# Designing an antibody Fv against ribonuclease VapC

The target is ribonuclease VapC from Thermoproteota: MQEAVIDTNVLVYDTFSDSIYHEQAARLLDSLDAWVIPLIVIYELVWFLRGFSLEARIVREKVLDYAGDERAVIACEGVEGVRWALNTLVEEGASVARFNDKVVLSVAARRGVPLATFDARLRKQAERVGIDVLPERL

The starting Fv, numbered sequentially along each chain: VH: QITLKESGPTLVKPTQTLTLTCTFSGFSRVSYFDDFSWIRQPPGKALEWLASIDYKDNKEYNPSLKSRLTVTKDTSKNQVVLTMTNMDPVDTATYYCARENLTAFDYWGQGTLVTVSS VL: DIQMTQSPSSLSTSVGDRVTITCRASQDIGKDLAWYQQKPGKAPKLLIYDTSHLASGVASRFSGSGSGTDFTFTISSLQPEDVATYFCQQYYTDTYTFGQGTKLEIK

The predicted pose of the binder on its target:
């Protein structure tokens, strides 16, 4: 059984067929038996789609295509995940703007599963803390 | 091909607010969702990074200029906009927008020279 | 802020010569370093990222090496079209900084 934590940009690239990583994102999602989706990724996806001035019903349809999928496992961080994320920000001297990324990392770290992301910055952060990334290379 | 083009005023008076627009476009596989930055270069001097905005609307600012800078993105118009308040003659520079690819800036606009003088 | 210091500030040499430019970071930045070429009146052009990886379409005479705080950019055999200013840039943090540049001229 192959599972991974899904970062927001994987869902974004899968959504938009003209995006640079669409085919890779679609293949990645299809290859997994479970999509561990941190709750904050759902919030970020909604916020991203808001930037296109889409009607709420279209946003609902798209977001629920992922969150309602049989493979989807919605993960909540809890206080220990939040503490881990904040400690990681402090240790790296990172901007507080990077908090959501650290929450996503915390879910992968606590579950012991790879992180799926196309964000080069987040991939490097994952490597620093010993989290495997998917796809293996971009 | 991804292209970036800066537009806005070329002459600004001291204390005024500068607003620059970067328009991006592509030809076959346009990356609407990359990170964008504003970078400036005073004549004959080093490049200075000003601000970045990612696909999730997270923003980062040069700490020395943070109180004067606002970056926004309008995905529907393919635009990234920089606002810089309280311009001073020392802010005279060529202003570039650039795309961050993986780890570095692989596409740059042609730049626009902004002169700040009375 | 991570300070990036380049050496030398300017360099004049002959076509065919080996050119070496160094960049020093004020703290360990791993391999998170890029090199850019900038010709007068033009935007910078990415040559090298992640210390040693050539960007697409960049000639093989350009190379980079180093890690941590000390980085080297090399042109194995200088060509006339390589007259430009060269900058290093760190992206270890989200607050990117550039070296002051090295102006390269031909004798």
């Amino acid at each position: 059984m192959q599972e991974a934590v899904i970062d927001t940009n994987v869902l974004v690239y899968d959504t938009f067929s003209d995006s640079i990583y669409h085919e890779q994102a679609a293949r990645l999602l299809d290859s997994l038996d479970a999509w561990v989706i941190p709750l904050i990724v759902i919030y970020e996806l909604v916020w991203f789609l808001r930037g296109f001035s889409l009607e709420a019903r279209i946003v609902r349809e798209k977001v629920l295509d992922y969150a309602g999928d049989e493979r989807a496992v919605i993960a909540c961080e809890g206080v220990e995940g939040v503490r881990w994320a904040l400690n990681t920000l402090v240790e790296e001297g990172a901007s507080v703007a990077r908090f959501n990324d650290k929450v996503v990392l915390s879910v992968a770290a606590r579950r012991g599963v790879p992180l799926a992301t196309f964000d080069a910055r987040l991939r490097k952060q994952a490597e620093r803390v010993g989290i495997d990334v998917l796809p293996e290379r971009l | 091909q991804i292209t970036l083009k800066e537009s806005g005023p070329t002459l600004v008076k001291p204390t005024q607010t500068l607003t620059l627009t970067c328009t991006f476009s592509g030809f076959s596989r346009v990356s609407y969702f990359d990170d964008f930055s504003w970078i400036r270069q005073p004549p004959g001097k080093a490049l200075e990074w000003l601000a970045s905005i990612d696909y999730k609307d997270n923003k980062e600012y040069n700490p020395s200029l943070k109180s004067r800078l606002t970056v926004t993105k309008d995905t529907s118009k393919n635009q990234v906009v920089l606002t810089m308040t309280n311009m001073d003659p020392v802010d005279t520079a060529t202003y570039y927008c650039a795309r961050e690819n993986l780890t570095a800036f692989d596409y740059w606009g042609q730049g626009t020279l902004v002169t700040v003088s009375s | 802020d991570i300070q990036m210091t380049q050496s030398p500030s300017s360099l004049s040499t002959s076509v065919g010569d080996r050119v070496t430019i160094t960049c020093r970071a004020s703290q360990d930045i791993g391999k998170d370093l890029a090199w850019y070429q900038q010709k007068p009146g033009k935007a910078p052009k990415l040559l090298i990222y992640d210390t040693s990886h050539l960007a697409s379409g960049v000639a093989s005479r350009f190379s980079g090496s180093g890690s941590g705080t000390d980085f080297t950019f090399t042109i194995s055999s200088l060509q006339p079209e390589d007259v430009a200013t060269y900058f290093c840039q760190q992206y270890y943090t989200d607050t990117y900084t550039f070296g002051q540049g090295t102006k390269l001229e031909i004798k």

Every structure and binding verdict here is a prediction from a modelled interface, not a measurement.

## Candidate 1

Problem: VH E60 hydrogen-bonds to target S95 and pairs with target R98, VH L102 grazes the target near A120, and VL T51 has no stable contact. Consider VH E60->D, VH L102->Q and VL T51->A. Do they raise, lower, or preserve predicted binding?

Solution: They preserve it. VH D60 keeps both interactions, and VH Q102 hydrogen-bonds to the backbone of target F118 and A120, perhaps only repaying the cost of displacing water. The starting Fv remains the working design.

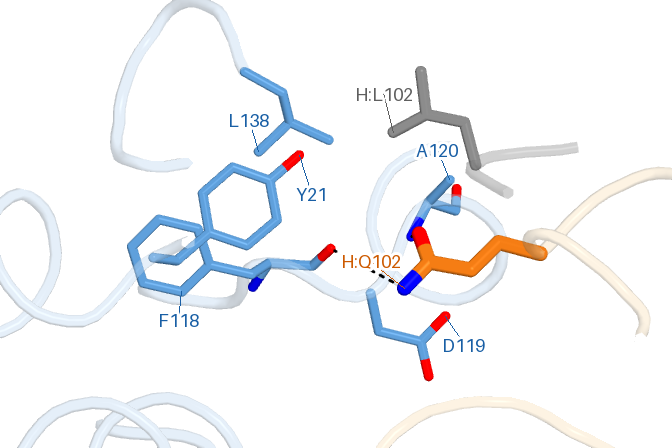
VH L102->Q near target F118 and A120, with the old side chain gray, the new one orange and target residues blue. Each close-up shows one of several predicted models, with close polar atoms joined by dashes; some don't hold up in repeat predictions, and the text doesn't count them.

## Candidate 2

Problem: VH F33 rests against target V12, Y13, F16, S19, F48 and F52. Would VH F33->M help or hurt the modelled interaction?

Solution: Help. VH M33 settles against target N9, V12, Y13 and F48, while VH Y32 gains contacts with target F16, D18 and F48. An aliphatic side chain may fit this hydrophobic patch better than a rigid ring. The substitution enters the working design.

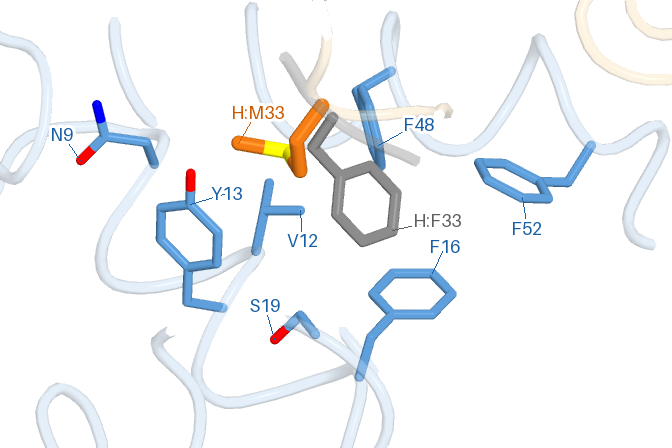
VH F33->M among target N9, V12, Y13 and F48.

## Candidate 3

Problem: VH N58 brushes target A97 and R98, while VH E100 and VL D32 form salt bridges with target R121 and K124, respectively. Is the predicted effect of VH N58->D, VH E100->V and VL D32->L on affinity positive, negative, or null?

Solution: Strongly negative, so the working design stands. No reliable bound structure emerges. Replacing two acids with hydrophobes opposite basic target residues is a plausible cause.

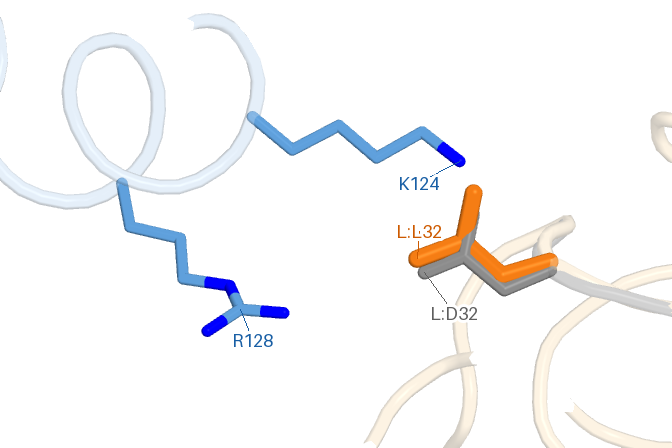
VL D32->L, laid onto the earlier pose, near target K124 and R128.

## Candidate 4

Problem: Target R121 forms a salt bridge with VH E100 and a hydrogen bond with VL Y96, while VH L102 lies against target Y21 and A120. Classify the variant with VH E100->M, VH L102->F and VL Y96->S as affinity-enhancing, affinity-reducing, or neutral in the model.

Solution: Predicted to be affinity-reducing, and dropped. VH F102 meets target D119, but VH M100 and VL S96 make no lasting contact. VH E60 also loses its bridge to target R98, and VL Y92 its packing with target R128. Depriving target R121 of two polar partners probably contributes.

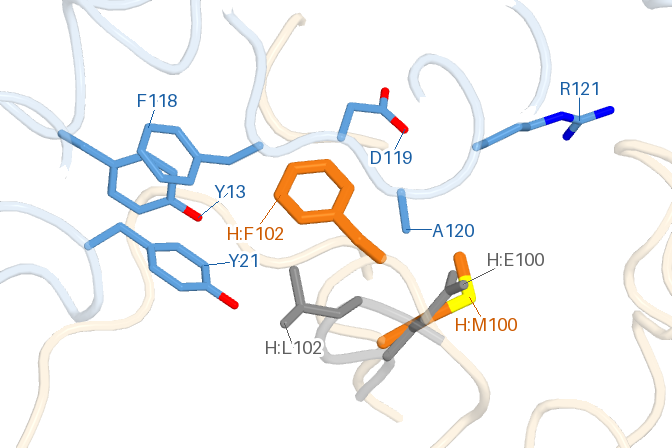
VH L102->F and VH E100->M near target D119, A120 and R121.

## Candidate 5

Problem: VL K31 makes no consistent contact with the target. Consider VL K31->N. Does it raise, lower, or preserve predicted binding?

Solution: Preserves it. Asparagine finds no partner either, which likely explains the indifference. The working design keeps lysine.

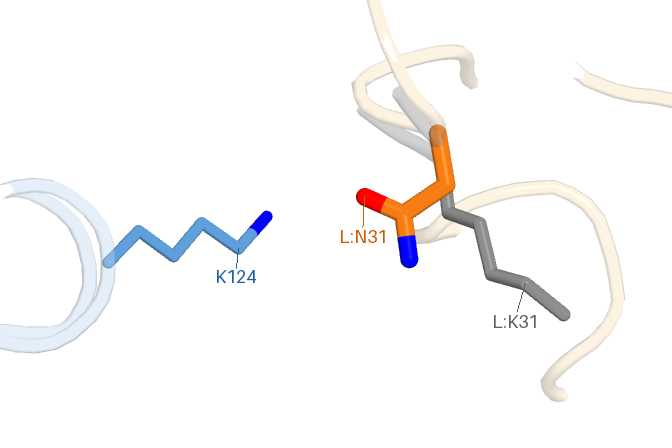
VL K31->N shown with target K124.

## Candidate 6

Problem: VH K56 pairs with target E44 and D101, VH L102 contacts target Y21 and A120, and VL D94 bridges target R98 and R121. Would VH K56->R, VH L102->W and VL D94->Q help or hurt the modelled interaction?

Solution: Hurt, badly, and none is kept. VH R56 adds a salt bridge to target D7 and VH W102 touches target A120, but VL Q94 only skims the two arginines. Hydrogen bonds from VH Y32 and Y55 also vanish. Losing the charge at VL 94 may matter most, though either bulkier residue could share the blame.

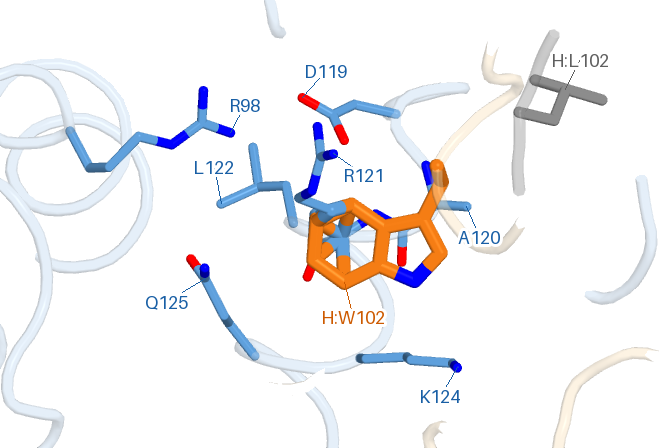
VH L102->W near target D119, A120 and R121.

## Candidate 7

Problem: VH R29 grazes target D18, VH M33 contacts target N9, V12, Y13 and F48, and VL T51 has no regular partner. Is the predicted effect of VH R29->G, VH M33->I and VL T51->A on affinity positive, negative, or null?

Solution: Essentially null, leaving the working design unchanged. VH G29 makes only faint contact and VL A51 none that lasts. VH I33 retains target N9, V12 and Y13, suggesting that another medium-sized aliphatic residue can serve here. The bridge from VH E60 to target R98 disappears without evident net cost.

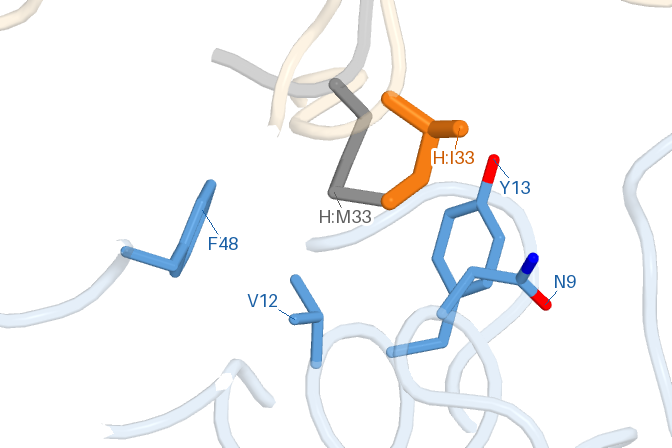
VH M33->I among target N9, V12, Y13 and F48.

## Candidate 8

Problem: VH Y32 lies against target F16, F48 and F52 and hydrogen-bonds to target D18. Classify the VH Y32->A variant as affinity-enhancing, affinity-reducing, or neutral in the model.

Solution: Predicted to be neutral, so tyrosine stays. Alanine keeps only target F48, while the backbone of VH R29 picks up a hydrogen bond to target D18. That bond may compensate, or the ring may contribute less than its contacts suggest.

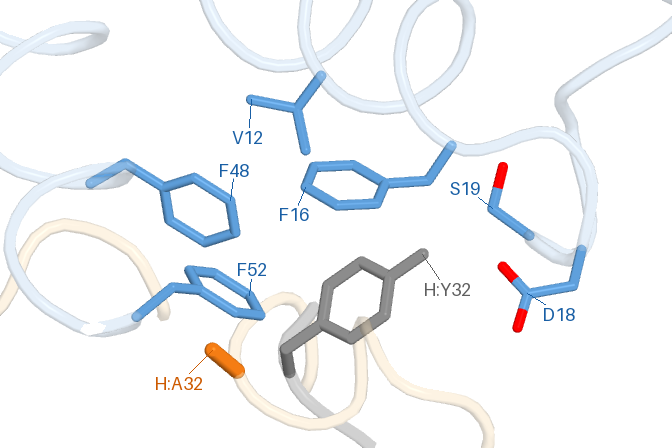
VH Y32->A near target F16, D18, F48 and F52.

## Candidate 9

Problem: VH D54 pairs with target R98, VH Y55 touches target F48 and hydrogen-bonds to the backbone of target N9, and VH D57 brushes target W47. Consider VH D54->N, Y55->F and D57->E. Do they raise, lower, or preserve predicted binding?

Solution: They lower it sharply and are discarded. VH E57 gains a salt bridge to target R50, but VH N54 hardly reaches target R98. VH F55 sits against target T8 and F48 without the hydrogen bond. The missing charge and hydroxyl plausibly outweigh the gain.

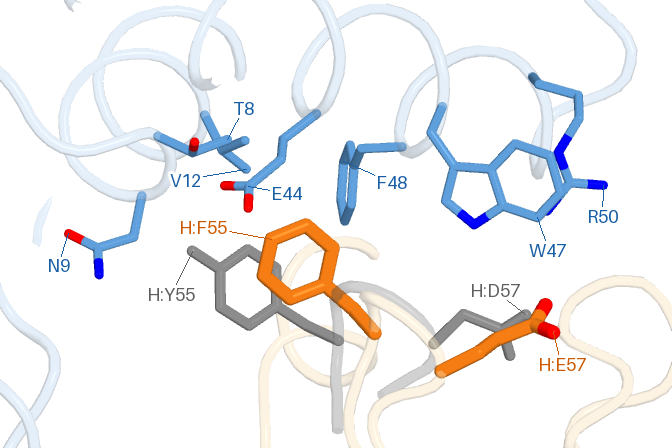
VH Y55->F and D57->E near target N9, W47, F48 and R50.

## Candidate 10

Problem: VL Y96 hydrogen-bonds to target R121. Would VL Y96->E help or hurt the modelled interaction?

Solution: Hurt, so the working design keeps tyrosine. Glutamate forms a salt bridge with target R121, and VH Y32 loses its seemingly dispensable bond to target D18, so the contacts do not explain the decline. Perhaps another acid is unwelcome where VH D35, VH E100 and VL D94 already surround that arginine.

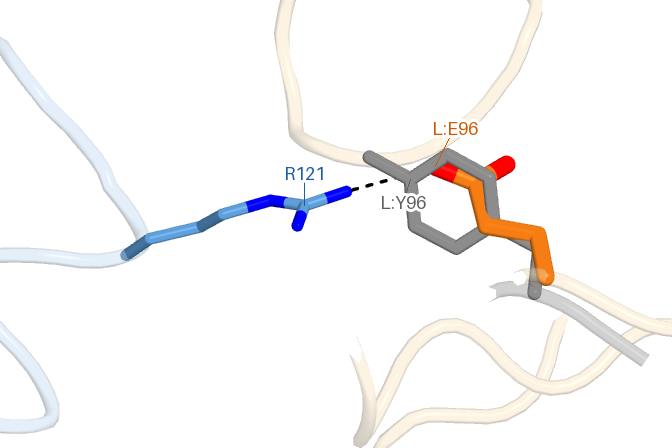
VL Y96->E beside target R121.

## Candidate 11

Problem: VH M33 occupies the patch around target V12 and Y13, VH Y55 bonds to target N9, and VL Y91 skims target K124. Is the predicted effect of VH M33->W, VH Y55->F and VL Y91->I on affinity positive, negative, or null?

Solution: Negative by a wide margin, and nothing carries forward. The complex is too uncertain to assign contacts. Tryptophan may overfill the patch, and phenylalanine lacks the bonding hydroxyl, but neither effect is isolated.

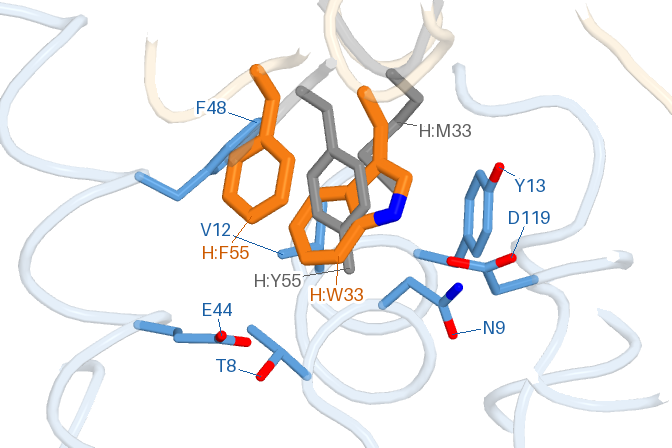
VH M33->W and Y55->F near target N9, V12, Y13 and F48.

## Candidate 12

Problem: VH Y32 and M33 cover the hydrophobic surface around target F48, and VH L102 contacts target Y21 and A120. Classify the variant with VH Y32->W, M33->S and L102->M as affinity-enhancing, affinity-reducing, or neutral in the model.

Solution: Predicted to be affinity-reducing, and set aside. VH W32 meets target F52 and VH M102 meets target Y21 and L138, but VH S33 scarcely reaches target Y13 and F48. Small, polar serine probably leaves the patch underfilled, although the other substitutions may contribute.

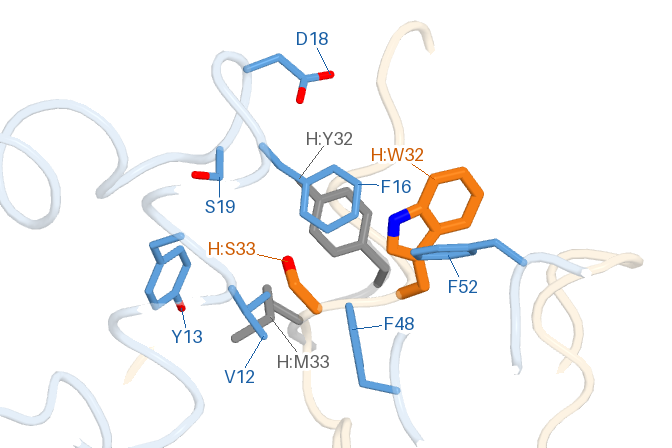
VH Y32->W and M33->S near target Y13, F48 and F52.

## Candidate 13

Problem: VH Y32 contacts target F16, D18, F48 and F52, VH K56 pairs with target E44 and D101, and VL D32 pairs with target K124. Consider VH Y32->T, VH K56->H and VL D32->E. Do they raise, lower, or preserve predicted binding?

Solution: They lower it greatly and are not adopted. The Fv cannot be placed with confidence. Since VH 32 tolerates alanine and VL E32 remains acidic, suspicion falls on histidine, which is shorter than lysine and mostly uncharged.

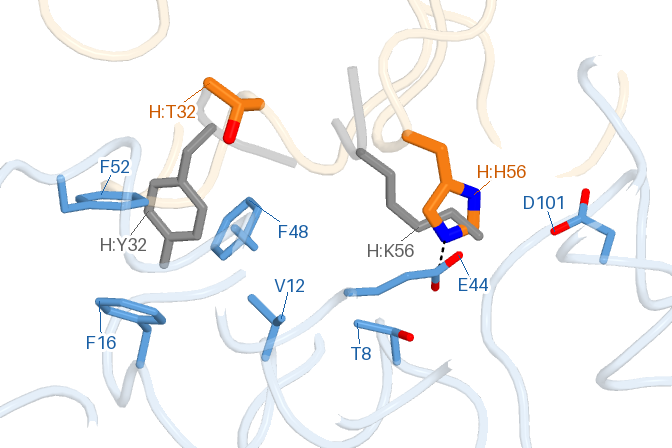
VH Y32->T and K56->H near target F16, E44, F48 and D101.

## Candidate 14

Problem: VH R29 grazes target D18, while VH D54 and VL D32 form salt bridges with target R98 and K124, respectively. Would VH R29->H, VH D54->Q and VL D32->F help or hurt the modelled interaction?

Solution: Hurt, severely, so the working design holds. The Fv shifts, and VH H29 engages target F16, D18 and F52. VH Q54 hydrogen-bonds to target R98 and VL F32 leans on target K124, but these neutral contacts apparently cannot replace the charge pairs.

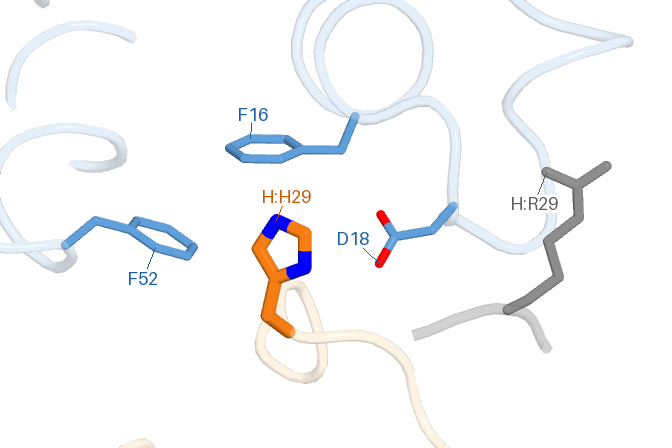
VH R29->H near target F16, D18 and F52, with the old binder laid onto the new pose.

## Candidate 15

Problem: VH R29 and V30 only brush target D18, and VH T103 has no stable contact. Is the predicted effect of VH R29->V, V30->D and T103->L on affinity positive, negative, or null?

Solution: Positive, and all three join the working design. VH V29 nestles against target F16, S19 and F48. VH D30 contacts target S19 and I20, hydrogen-bonding to the latter's backbone, and VH L103 lies along target A120, R121 and K124.

VL Y92 adds a backbone hydrogen bond to target R128, while VH Y32 releases target F16 and D18, and VL D50 loses its bridge to target K124. Engaging three underused positions likely explains the gain, but none can be credited alone.

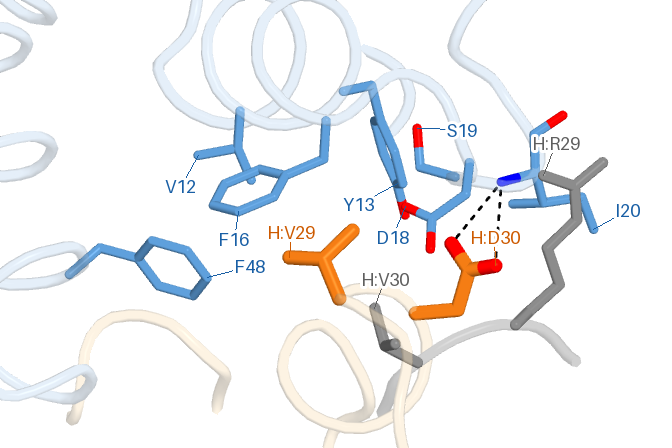
VH R29->V and V30->D near target F16, S19, I20 and F48, with the old binder laid onto the new pose.

## What the predictions favor

The best design is candidate 15, which carries VH R29->V, V30->D, F33->M and T103->L. Its interface is confidently modelled, and it is predicted to bind far better than the starting Fv.

Its sequence: VH: QITLKESGPTLVKPTQTLTLTCTFSGFSVDSYMDDFSWIRQPPGKALEWLASIDYKDNKEYNPSLKSRLTVTKDTSKNQVVLTMTNMDPVDTATYYCARENLLAFDYWGQGTLVTVSS VL: DIQMTQSPSSLSTSVGDRVTITCRASQDIGKDLAWYQQKPGKAPKLLIYDTSHLASGVASRFSGSGSGTDFTFTISSLQPEDVATYFCQQYYTDTYTFGQGTKLEIK

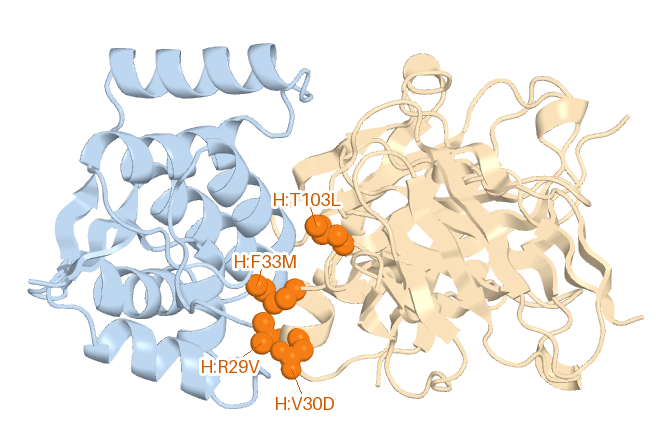
The whole final complex, with the target pale blue, the binder pale orange and side chains that differ from the start as orange spheres.

Against the hydrophobic patch of target V12, Y13 and F48, the predictions favor a medium-sized aliphatic residue at VH 33, such as methionine. They also favor, as a group, a small hydrophobe at VH 29, a hydrogen-bond acceptor at VH 30 and leucine at VH 103.

Elsewhere they favor matching charges. Acids at VH 35, 54 and 100 and VL 32 and 94 face target R98, R121, K124 and R128, while lysine at VH 56 faces target E44 and D101. Tyrosines at VH 55 and VL 96 supply hydrogen bonds. VH 32 and VL 31 appear more forgiving.

The predictions argue against glutamate at VL 96. On evidence from combined substitutions only, they also discourage neutralizing the central charge pairs, removing the VH Y55 hydroxyl, and placing tryptophan or serine at VH 33.